Q: Which surface of the target does this binder cover? The target is a pyridoxamine 5'-phosphate oxidase family protein from Luteococcus, possibly a single domain, and the design is a 67-residue minibinder.

Target: MSTESEQKSVDEVVAMLRQQHIAMMTTIDGDAMVSRPMGVQRVDDDATIWFFAVADSDKARQIAADPRTNLAFTDGDQLSVSGTAVIVKDQSVIDELWDTRVAAWMQCESTDPKVALIRVDADSVGYWDTPHAAGTLLEVAKGVLGGHRPQAGKSGVVEV

Starting binder: SAAGYEDEEDYRYMKAMINHFQAMADAGQLTEEQEARFEEIREAFENGEDAKEVFAMLSRLNSDIYD

Folding the sequences together gives this model.
Amino acid sequence: MSTESEQKSVDEVVAMLRQQHIAMMTTIDGDAMVSRPMGVQRVDDDATIWFFAVADSDKARQIAADPRTNLAFTDGDQLSVSGTAVIVKDQSVIDELWDTRVAAWMQCESTDPKVALIRVDADSVGYWDTPHAAGTLLEVAKGVLGGHRPQAGKSGVVEV
Amino acid sequence: SAAGYEDEEDYRYMKAMINHFQAMADAGQLTEEQEARFEEIREAFENGEDAKEVFAMLSRLNSDIYD
């Protein structure tokens, strides 16, 4: 018997991911796991997550050698994406995702050979949501007057 | 905003990066030089300097730390 009524759907975790801007991306470096902040460029409906990167970087070499990856998010809600990363140099996808912010960040044209994408294909998404501040205040008021307890956040893991 | 950001996503992204480096500075995880560079970037952001220039400064700092 499953407890499916308590778990968020893929659509719901994608909505949570779309509110995040920075991931701590963990990659494998030989016997070590190393992490750095990465700016999220796009979250697809299937929880695929895209980042720009320099093709000749430590993170790109690490992904090419071992694609296992984790993305940790901590802005309000907390999420952990477990999956695999692929380096993508498809010019049409690069051009689709390219914008003024990325140009300023990368300091080059979108056609520069140093430009690459990292595509993270999610296998699972762990989540810990944070109760809304307005809802939390209302719940506390009800609790004092009506005996209700404040609404707690939810947590779980969604297989993708 | 005074920083010239064209949409709210760009502003939120910039703010998230500023917050990230502020947390590193507060935790003593930046060298003195990196902290000085970050403080210059934060002031540029707060003073509404051109968004492209602030992004460029952040990109250089991030690359020097992580790449």

A: It covers strand residues I22, R36, P37 and G39 of the target, along with helical residues K59, R101, A104 and W105 and nearby loops. The binder lays its first and third helices across this patch. All structures and binding effects here are computed, not measured, and may be mistaken.

Q: Assess whether the binder swap N62Y damages binding to the target.

A: It doesn't; predicted binding improves greatly. In the third helix, N62 rests against target W105. Tyrosine keeps that contact, reaches target P37 and hydrogen bonds to its backbone, which plausibly outweighs a hydrogen bond lost between binder R12 and target H21. The swap is kept.

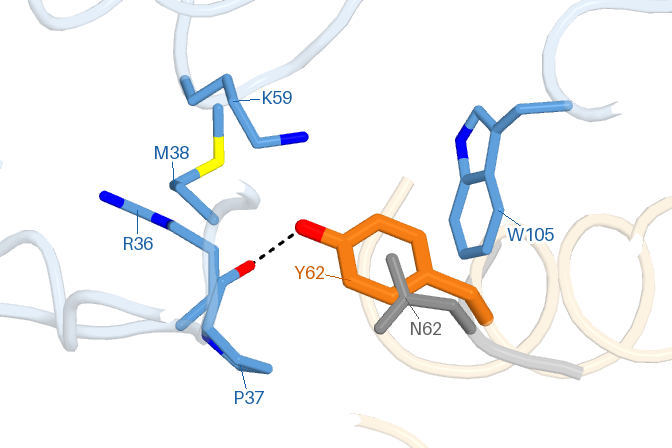
N62Y is shown with the old side chain gray, the new one orange, and target R36, P37, M38, K59 and W105 blue. Throughout, dashed lines are the polar contacts of just the one model drawn; a bond that most other predictions lack is treated as absent in the text.

Q: What verdict would you give Y62M?

A: Unfavourable; predicted binding falls sharply. Methionine has neither the ring that sits against target P37 and W105 nor a hydroxyl to offer the backbone. This candidate cannot be placed reliably, so its contacts are unknown.

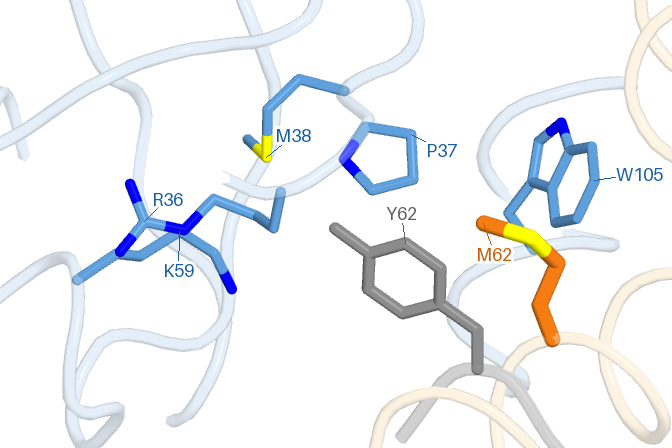
Y62M is shown near target P37, M38 and W105.

Q: Is the E6R candidate a stronger binder than the best design so far, or a weaker one?

A: Neither; it is predicted to bind equivalently. Binder loop residue E6 only grazes target T100, whereas arginine lies against it and forms a hydrogen bond. Binder Y13 also trades target W105 for other contacts. With no net benefit, E6 stays.

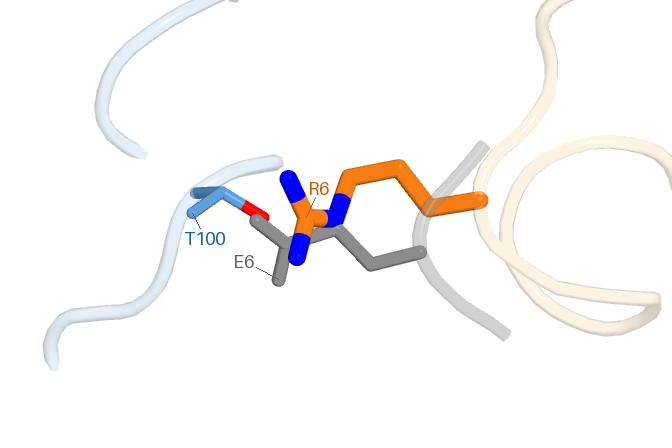
E6R is shown beside target T100.

Q: If Y62V were the only difference from the best design so far, would binding remain the same?

A: No, it would be expected to drop steeply. No dependable bound arrangement emerges, but short, branched valine probably cannot span target P37 and W105, and its side chain cannot hydrogen bond.

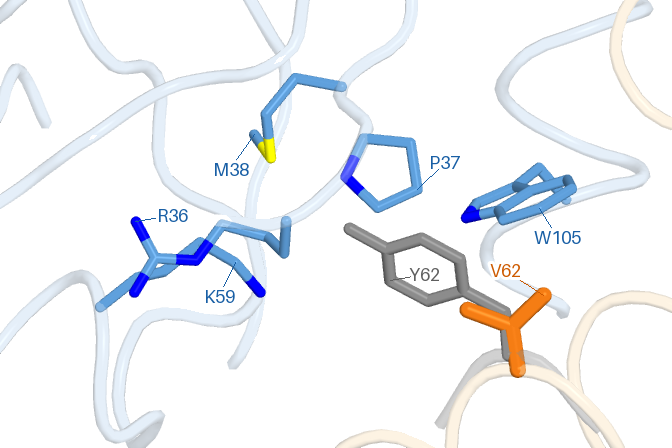
Y62V is overlaid on the earlier design's pose, near target P37 and W105.

Q: Might the A2F candidate bind more poorly?

A: No; predicted binding is similar. Neither residue makes lasting contact with the target from this loop at the binder's start, so A2 stays.

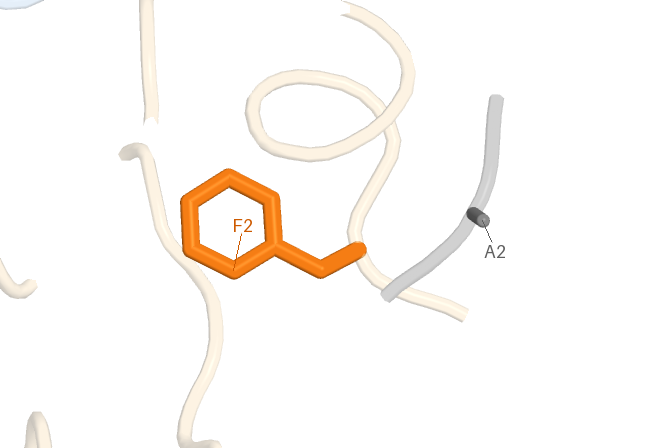
A2F is shown with the old binder laid onto the new pose and no target residue near enough to draw.

Q: Does Y62F disrupt association with the target?

A: Yes, modelled association is badly disrupted, and the binder's placement becomes uncertain. Only the hydroxyl is removed, which points to the importance of tyrosine's hydrogen bond with the target P37 backbone.

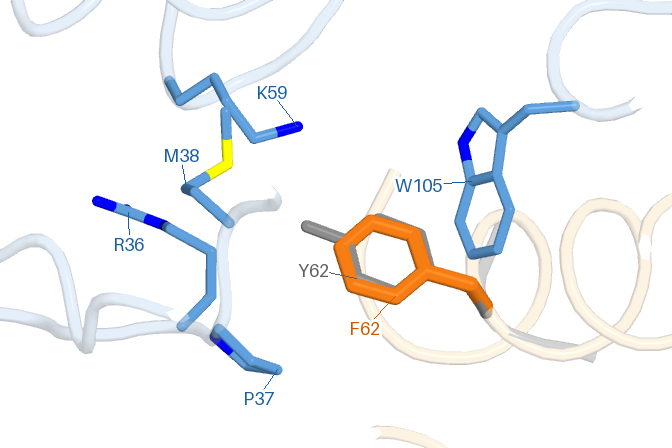
Y62F is shown among target R36, P37 and W105.

Q: Assess whether Y62W damages binding.

A: It does; predicted binding suffers heavily. Tryptophan touches target I22 and M38 as well as P37 and W105, but loses the backbone hydrogen bond. The binder's first helix changes partners too, with Y13 and A16 leaving target I22 for H21. Extra bulk seems a poor substitute for tyrosine's fit.

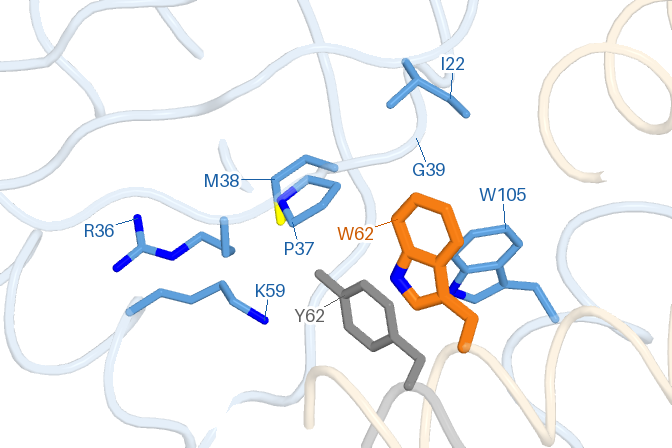
Y62W is shown with target I22, P37, M38 and W105.

Q: What is your verdict on Y13F?

A: Neutral; predicted binding is flat. In the first helix, phenylalanine retains tyrosine's contacts with target I22, G39 and W105, losing only R101. The ring appears to do most of the work here. Y13 stays.

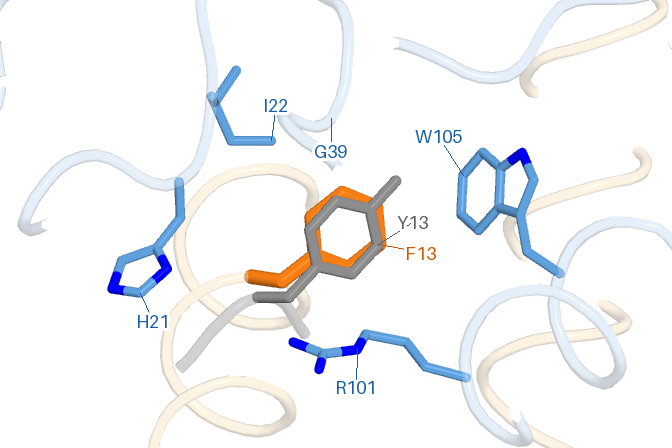
Y13F is shown with target I22, G39, R101 and W105.

Q: Which better describes the E9K candidate, stronger or weaker than the best design so far?

A: A stronger binder, by prediction, and the swap is kept. E9, in the first helix, hydrogen bonds to target H21, while lysine hardly reaches it. The contacts don't explain the gain, though the charge reversal might contribute.

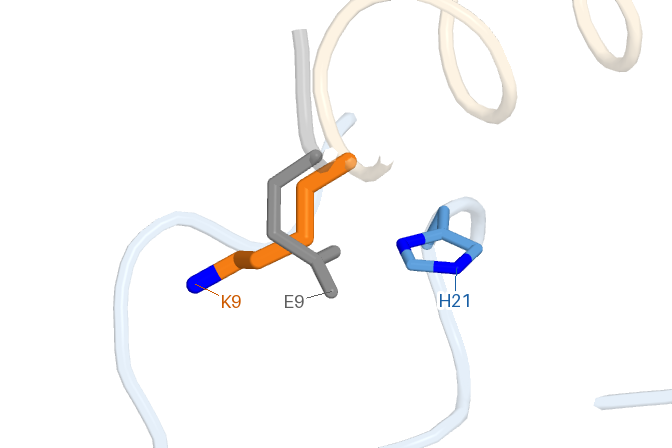
E9K is shown beside target H21.

Q: If M17F were the only change, would binding remain the same?

A: No, it is predicted to decrease. M17, in the first helix, nestles against target I22 and P37. Phenylalanine keeps I22 but exchanges P37 for G39 and W105. The rigid ring may fit less comfortably among its present neighbours.

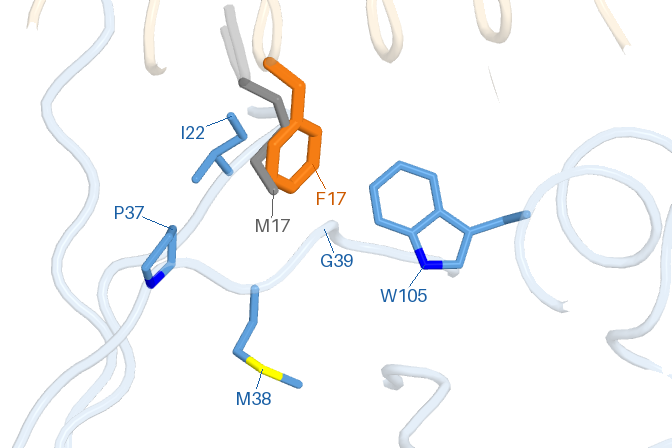
M17F is shown with target I22, P37, G39 and W105.

Q: Might D67N be expected to weaken binding?

A: Yes, poorer binding is expected. The binder's last residue touches target S57 either way, but its salt bridge with target K59 becomes a hydrogen bond from a neutral amide. The negative charge therefore seems useful.

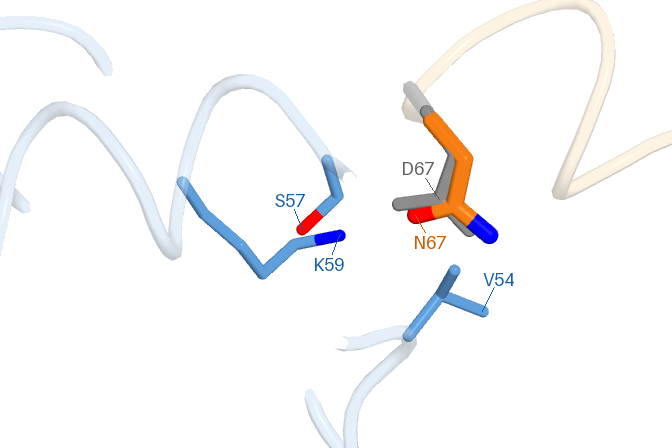
D67N is shown with target V54, S57 and K59.

Q: With binder K9 now in place, does Y62F disrupt association?

A: Yes, predicted association is again severely disrupted. This time the ring settles against target R36, P37 and W105, yet lacks the bond to the P37 backbone. That strengthens the inference that ring packing alone is insufficient.

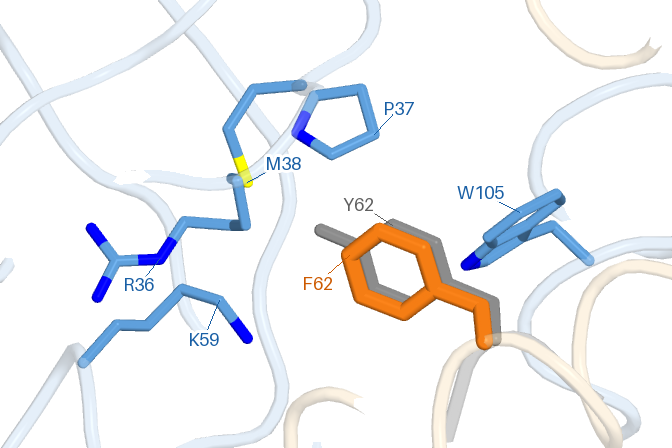
Y62F is shown alongside target R36, P37 and W105.

Q: Assess whether H20Q damages binding.

A: It does; computed binding suffers. H20, in the first helix, leans on target P37, whereas glutamine merely brushes target M24. A flat ring probably covers proline better than a flexible amide does.

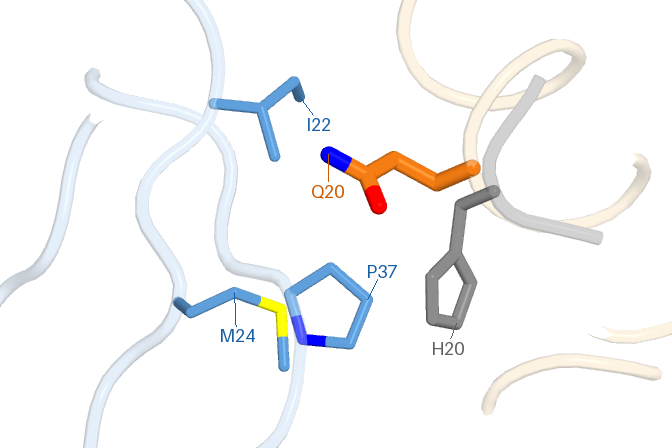
H20Q is shown with target I22, M24 and P37.

Q: What verdict would you give S59G?

A: Favourable; predicted binding rises greatly, and the swap is kept. S59, in the third helix, contacts target W105 and hydrogen bonds to its backbone. Glycine scarcely touches it, and binder D10 stops packing against target R101. These losses don't explain the gain; perhaps removing the side chain lets the helix settle better around W105.

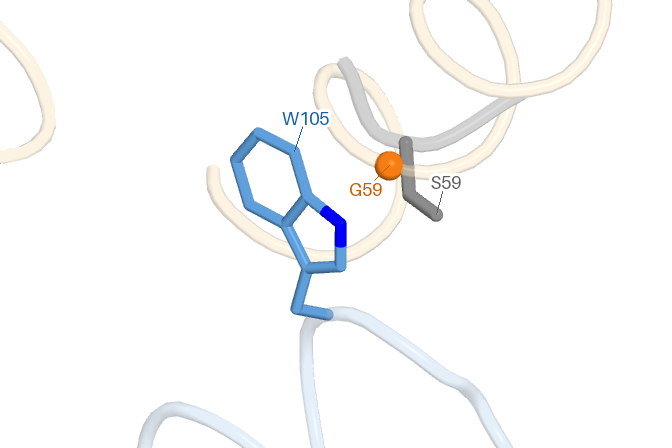
S59G is shown beside target W105.

Q: Is the L58F candidate stronger or weaker than the best design so far?

A: A much weaker binder, by prediction. Both side chains meet target W105 from the third helix, but with phenylalanine, binder Y13 loses target H21 and its hydrogen bond to the target V40 backbone, and binder A16 leaves target I22. Despite new contacts from binder K9 and D10, the larger ring may unseat the first helix.

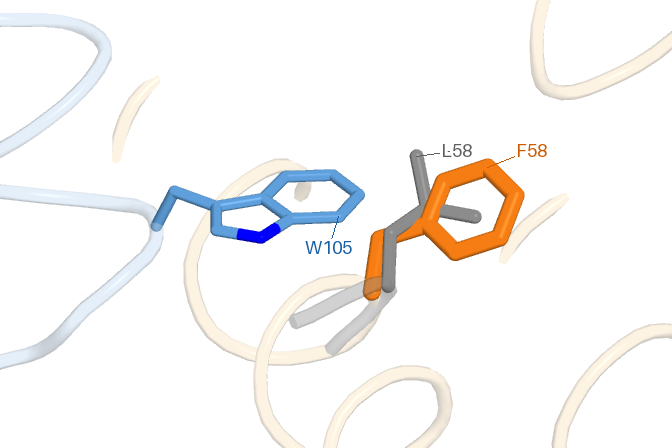
L58F is shown next to target W105.

Q: If M17F were the only difference from the design now carrying G59, would binding remain the same?

A: Yes, predicted binding is about the same. The ring again trades target P37 for G39, while both side chains touch I22 and W105. Its earlier cost apparently depends on the surrounding design, but it helps in neither setting, so M17 stays.

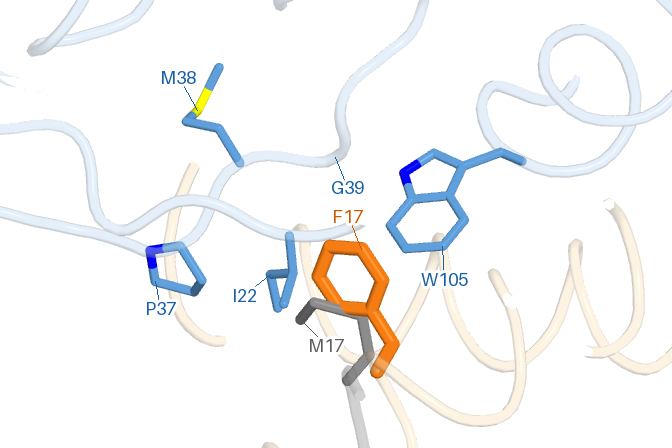
M17F is shown among target I22, P37, G39 and W105.

Q: Which design comes out best overall?

A: The one carrying E9K/S59G/N62Y, with a confidently modelled interface and far better predicted binding than the start.

Final binder: SAAGYEDEKDYRYMKAMINHFQAMADAGQLTEEQEARFEEIREAFENGEDAKEVFAMLGRLYSDIYD

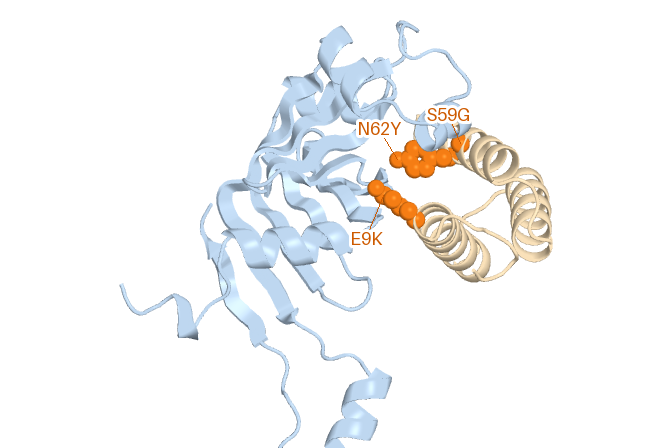
The final complex shows the target pale blue and the binder pale orange, with E9K/S59G/N62Y as orange spheres.

Q: What does this target want from a binder?

A: The predictions favour tyrosine at binder position 62, with its ring against target P37 and W105 and a hydrogen bond to the P37 backbone. Near target W105, they prefer glycine to serine at 59 and leucine to phenylalanine at 58. In the first helix, they favour lysine over glutamate at 9 and histidine over glutamine at 20, with an aromatic ring at 13 and flexible methionine at 17 covering target I22. Aspartate at 67 pairs with target K59. Binder F55 and Y66 also line the interface, though no swap tests them.

The predictions argue against replacing binder Y62, even with another aromatic, putting a bulky ring at 58, or neutralising 67. They also discourage judging a swap by added contacts alone, since a side chain that touches more of this target can still fit it less well.